# Side-chain swaps in a nanobody against a Hyphomicrobiales heavy metal transporter

The target was a heavy metal transporter from Hyphomicrobiales, or possibly one domain of it: MKRKENPMTTTTFTVPDMTCAHCEKTIRGAVSDALPGADVTIDLAAHSVTIDGDAAKAEEAMREAGYSPERAG

The starting nanobody, numbered sequentially along its chain, was: QVQLVESGGGMVQPGGSLRLSCAASGFTFSKANMSWVRRAPGKGPEWVSTIFAYSDDTDYADSVKGRFTISRDNAKNTLYLQMNSLKPEDTALYYCAKLIGGSELLYSYWGQGTQVTVSS

None of these binders was made or assayed, so every structure and every effect on binding is a prediction.

## Design 1: S55W, D57Q, G101Y

With S55W and D57Q in CDR2 and G101Y in CDR3, computed binding went down sharply. In the parent (the best design so far, here the starting nanobody), S55 rested against target K25. Binder D57 formed a salt bridge with that lysine and lay against target H22, to which it also hydrogen-bonded. Binder G101 shared a backbone-to-backbone hydrogen bond with target G66.

The variant could not be placed reliably on the target. Glutamine removed the salt bridge's negative charge, and the two aromatic rings may have crowded sites that had held small residues, but the effects could not be separated.

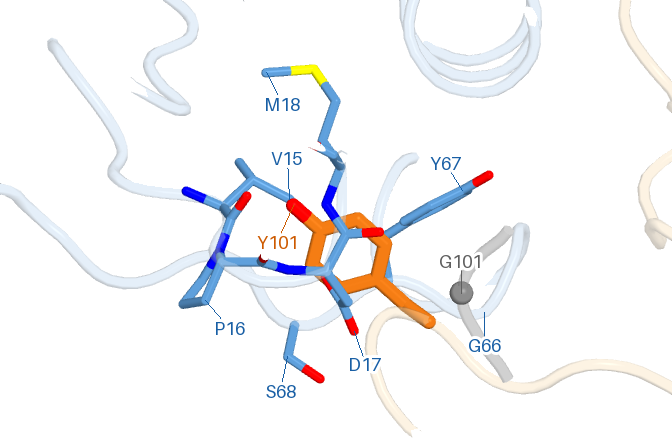
G101Y is overlaid on the parent's pose near target D17, G66 and Y67, with the old residue in gray, the new one in orange and target residues in blue. The close-ups each come from a single predicted structure, whose polar contacts are dashed; the discussion ignores those that don't recur across predictions.

## Design 2: T58D

The CDR2 swap T58D underperformed the parent in silico. Threonine had only grazed target H22, and the aspartate variant had no dependable binding geometry. So faint a contact explained little, although a new carboxylate among binder D56, D57 and D59 may have concentrated too much negative charge in the loop.

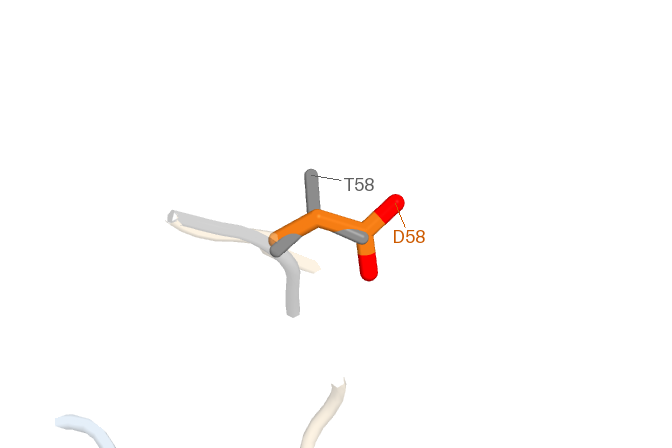
T58D is overlaid on the parent's pose, with no target residue near enough to draw.

## Design 3: S55W, T58L, G102M

Combining S55W and T58L in CDR2 with G102M in CDR3 made predicted affinity fall steeply. Binder S55 had leaned on target K25, while T58 had brushed target H22 and G102 had skimmed target D17, C23 and Y67. No trustworthy complex emerged for the variant. All three swaps added hydrophobic bulk, possibly more than the interface could accommodate.

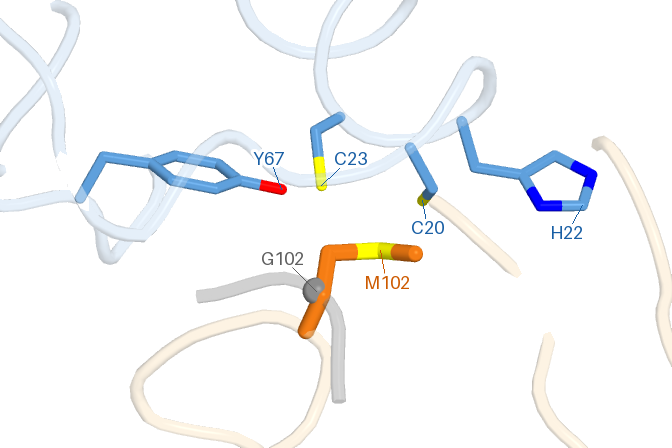
G102M is shown with target C20, H22, C23 and Y67.

## Design 4: A32I, L99A, I100V

A32I in CDR1, together with L99A and I100V in CDR3, came out ahead in the prediction, and all three were carried forward. Binder A32 had made no consistent contact, whereas I32 reached target A65. Position 99 stayed off the target, and V100 lightly touched target D17 and G66, where isoleucine had brushed only G66. Elsewhere, binder Y54 gained a hydrogen bond to target D33, and binder N33 lost one to target T26.

A branched hydrocarbon is a natural partner for an alanine methyl group, so I32 was a plausible contributor, but it was never tried alone.

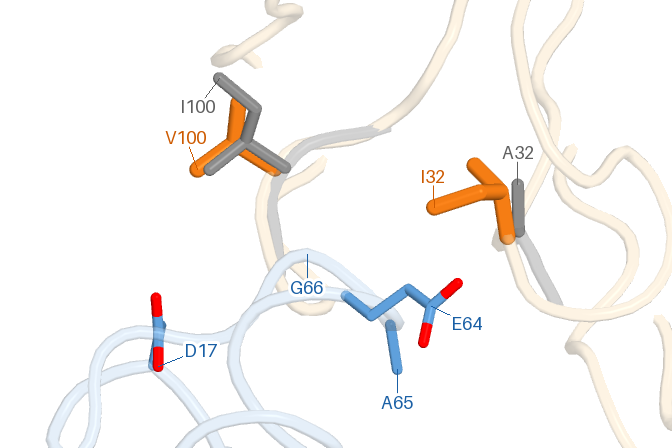
A32I and I100V are shown with target D17, E64, A65 and G66.

## Design 5: F52Y, Y54R, G102A

F52Y and Y54R in CDR2, plus G102A in CDR3, were expected to reduce affinity greatly. In the new parent, F52 sat against target C20 and H22. Binder Y54 covered the helical target residues T26, G29, A30 and D33, hydrogen-bonding to the last, and binder G102 made a main-chain hydrogen bond with target D17.

The variant's placement was uncertain. Glycine and alanine leave a shallow patch on a helix, which probably suited a flat ring better than a flexible, charged arginine, though the other swaps could also have mattered.

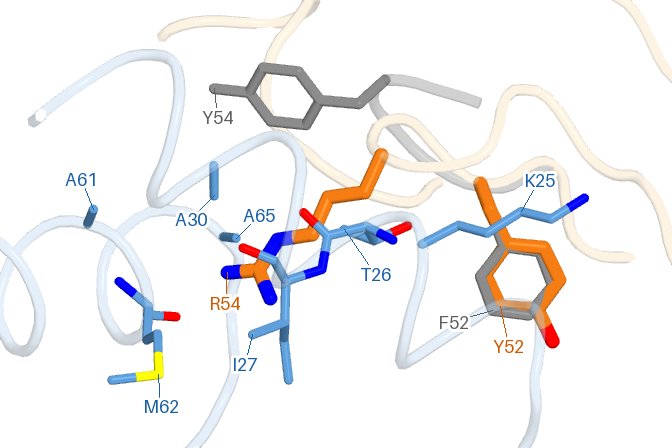
Y54R and F52Y are superimposed on the parent's pose near target K25, T26, A30 and A65.

## Design 6: I32V, Y54G, D57L

Computed binding went down a long way with I32V in CDR1 and Y54G and D57L in CDR2. No reliable arrangement was found, but each swap altered an existing contact. Valine shortened the side chain that met target A65, glycine removed the ring lying on the target helix, and leucine could neither hydrogen-bond to target H22 nor pair with the charge of target K25.

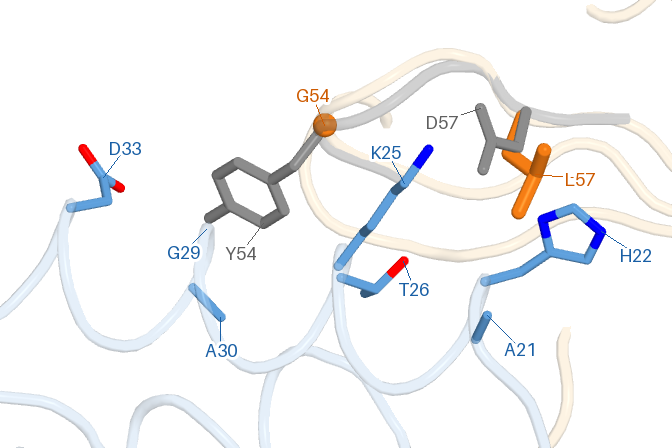
Y54G and D57L are overlaid on the parent's pose beside target H22, K25, G29, A30 and D33.

## Design 7: A53G, Y54G, V100I

The design carrying A53G and Y54G in CDR2 and V100I in CDR3 finished far behind in the prediction. Binder A53 had hydrogen-bonded through its backbone to target T26, next to the Y54 ring, while V100 had made only glancing contact with target D17 and G66. The variant did not settle convincingly on the target. Glycine can still form backbone bonds, so the likelier problems were the missing ring and a loop loosened by consecutive glycines.

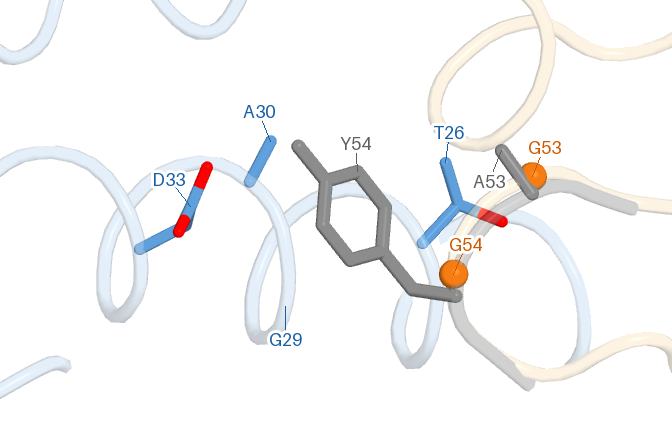
Y54G and A53G are laid onto the parent's pose with target T26, G29, A30 and D33.

## Design 8: L105T

Predicted affinity rose with L105T in CDR3, and this design became the parent. Neither leucine nor threonine touched the target consistently, so the contacts did not explain the gain. A smaller, more polar, β-branched residue may have changed the loop's preferred shape.

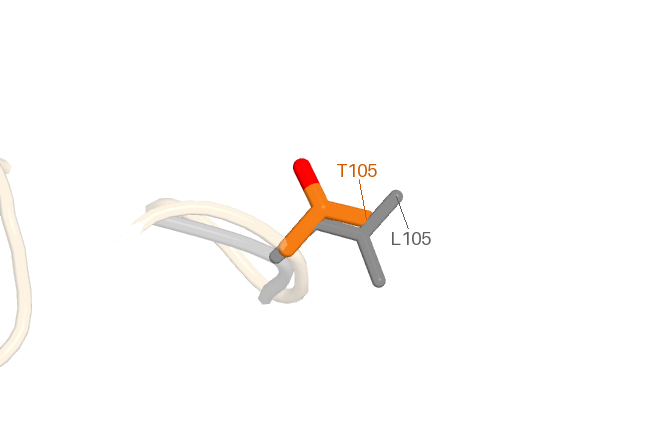
L105T is shown with no target residue close enough to draw.

## Design 9: D56G

D56G in CDR2 underperformed by a wide margin in silico. Position 56 had no stable target contact before or after, but binder F52 lost its contact with target C20. This suggested an indirect effect, perhaps through added flexibility in CDR2.

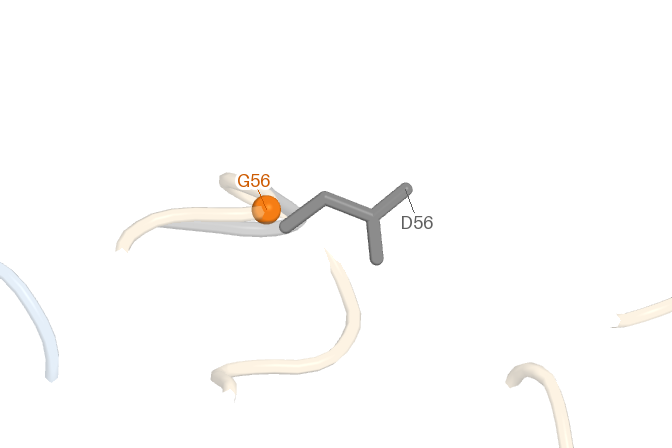
D56G is shown without any target residue in drawing range.

## Design 10: L106S

After L106S in CDR3, computed binding was essentially unchanged, and the parent was retained. Neither residue engaged the target steadily, which was consistent with the position accepting either a hydrophobic side chain or a small polar one.

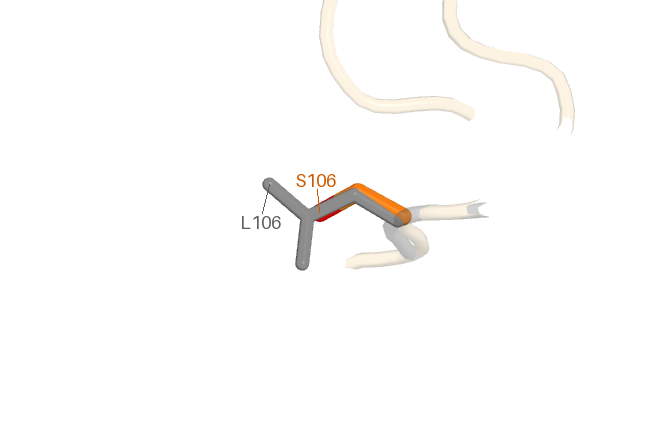
L106S is shown, with the target too distant to be drawn.

## Design 11: Y54T

Y54T in CDR2 was expected to reduce affinity severely. In this parent, the tyrosine lay across target G29, A30 and D33 and hydrogen-bonded to D33. The threonine variant yielded no credible complex. Threonine kept a hydroxyl but was probably too short to span the same surface, and this single swap showed that replacing Y54 was enough to cause a large predicted loss.

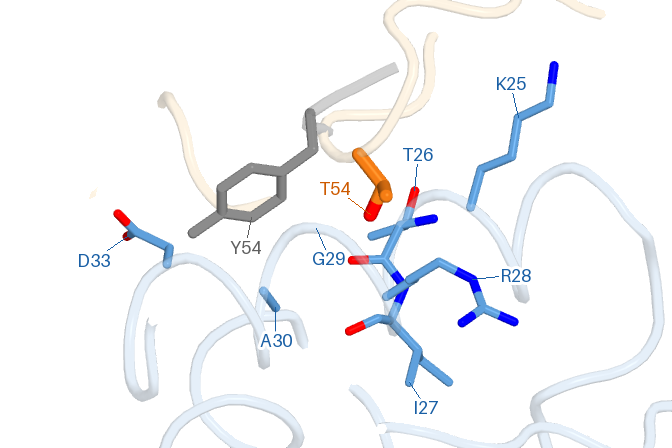
Y54T is overlaid on the parent's pose near target T26, G29, A30 and D33.

## Design 12: D56G, D59T, E104R

Together, D56G and D59T in CDR2 and E104R in CDR3 outperformed the parent in silico, and all three were kept. Binder D59 had only grazed target H22, whereas T59 sat against it, plausibly because threonine offers the ring a methyl group. Positions 56 and 104 had no lasting target contact in either design.

The swaps also removed three negative charges and added a positive one, which may have suited a site containing target D17, D33 and E64. Yet D56G alone had been strongly unfavorable in design 9, so net charge could not be the whole explanation. Its companions apparently offset or removed its cost.

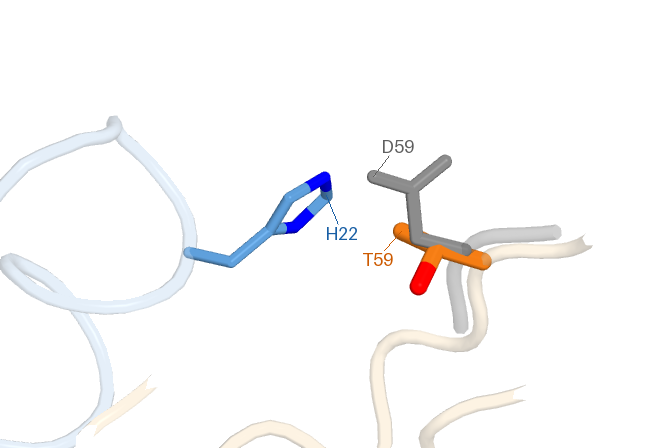
D59T is shown beside target H22.

## Design 13: Y54T

When Y54T was made in the updated parent, predicted affinity again fell sharply. Binder Y54 no longer hydrogen-bonded to target D33 but still covered G29, A30 and D33, and threonine again left the binding geometry unresolved. The ring's surface coverage therefore seemed to matter more than its hydrogen bond.

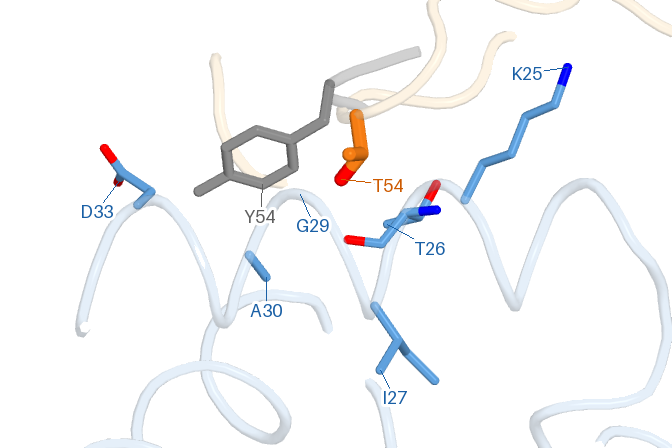
Y54T is superimposed on the parent's pose with target K25, T26, G29, A30 and D33.

## Design 14: N33I

The CDR1 swap N33I sent computed binding down steeply. Binder N33 had hydrogen-bonded to target Y67, and the variant could not be positioned with confidence. Isoleucine's side chain cannot make that bond, and its branched shape may also have fitted poorly.

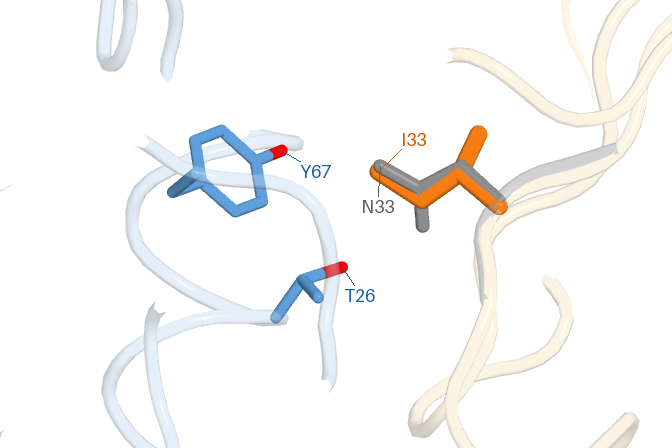
N33I is overlaid on the parent's pose with target T26 and Y67.

## Design 15: K31D, F52G, D57S

With K31D in CDR1 and F52G and D57S in CDR2, the design came out far behind in the prediction. Binder K31 had lain along target E64 and formed a salt bridge with it, so aspartate probably turned attraction into repulsion. F52G removed a ring from target H22, and D57S removed the charge paired with target K25. With no reliable complex, the loss could not be assigned to any one swap.

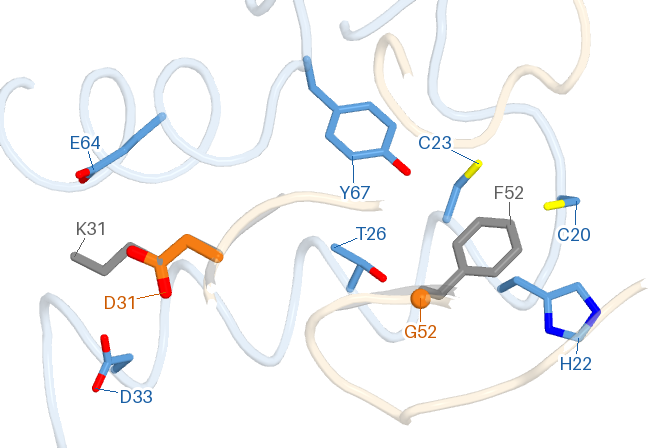
K31D and F52G are laid onto the parent's pose near target C20, H22, D33 and E64.

## Design 16: Y54K

Y54K in CDR2 heavily underperformed in silico. The parent's ring had covered target G29, A30 and D33, and the variant had no convincing placement. Lysine could in principle have paired with target D33, but like arginine, glycine and threonine, it lacked the aromatic face that this patch appeared to prefer.

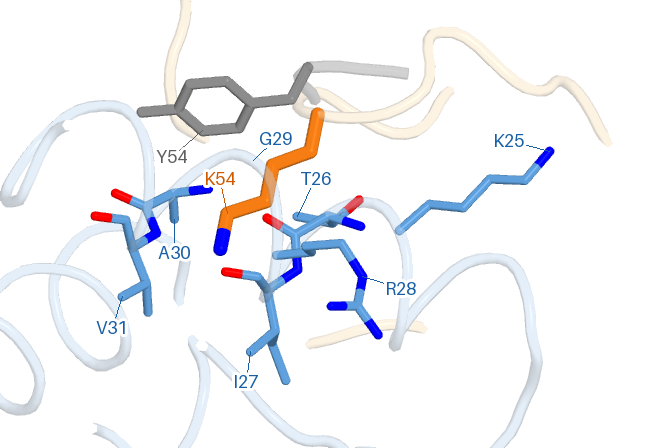
Y54K is overlaid on the parent's pose alongside target K25 through V31.

## Design 17: K31R, N33H, S55G

Predicted affinity fell a long way with K31R and N33H in CDR1 and S55G in CDR2. The original residues had contacted target E64, Y67 and K25, respectively, and the new contacts could not be established. Arginine kept the charge and histidine could still hydrogen-bond, so altered shape or extra flexibility at position 55 may have been responsible.

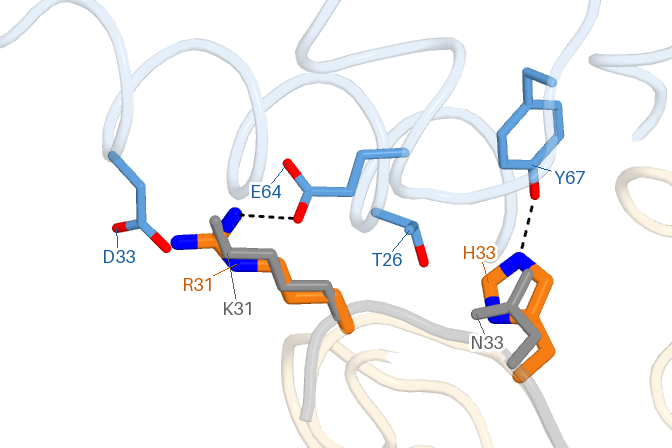
K31R and N33H are shown with target T26, D33, E64 and Y67.

## Design 18: S55E

S55E in CDR2 was expected to reduce affinity greatly. Like serine, glutamate rested against target K25, but no salt bridge appeared despite the opposite charges. The contacts left the loss unexplained. Extra bulk or repulsion from binder D57 may have contributed.

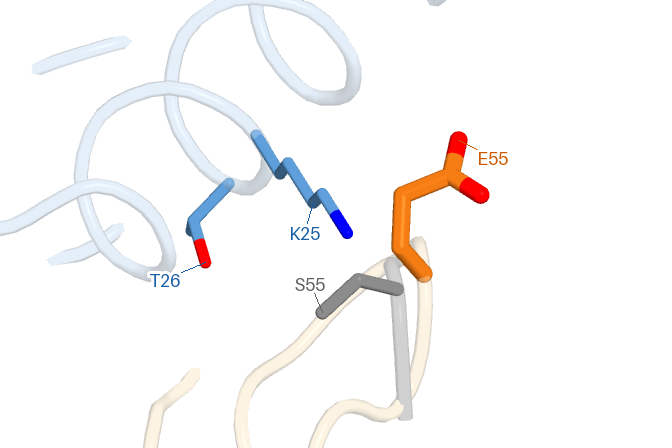
S55E is shown with target K25 and T26.

## The best design

Design 12 was the overall best and came out far ahead of the starting nanobody in the prediction, with a confidently modelled interface. It carried A32I, D56G, D59T, L99A, I100V, E104R and L105T.

Its sequence was: QVQLVESGGGMVQPGGSLRLSCAASGFTFSKINMSWVRRAPGKGPEWVSTIFAYSGDTTYADSVKGRFTISRDNAKNTLYLQMNSLKPEDTALYYCAKAVGGSRTLYSYWGQGTQVTVSS

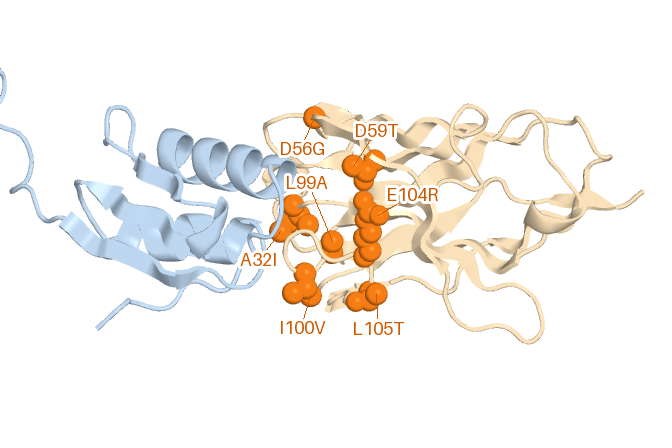
The final complex is shown with the target in pale blue, the binder in pale orange and the side chains that differ from the start as orange spheres.

## What this target wanted from a binder

In CDR2, the predictions favored tyrosine at binder position 54, lying over target G29, A30 and D33. They also favored surrounding target H22 with aromatic F52, compact T59 and acidic D57, which paired with target K25. Small S55 sat against that lysine, and the A53 backbone bonded to target T26.

In CDR1, the favored pattern was polar T28 and positive K31 at target E64, hydrophobic I32 at target A65, and the N33 amide at target Y67. In CDR3, G101 bonded to the backbone of target G66. Single swaps supported keeping Y54, N33, S55 and T58, while the other preferences rested on combined swaps or modelled contacts alone.

The predictions argued against short or positively charged replacements for binder Y54, isoleucine at 33, and new acids at 55 or 58. Combinations that removed the D57 charge or enlarged G101 or G102 also fared poorly. Computed gains came from leaving the established contact residues in place and changing positions that had touched the target lightly or not at all.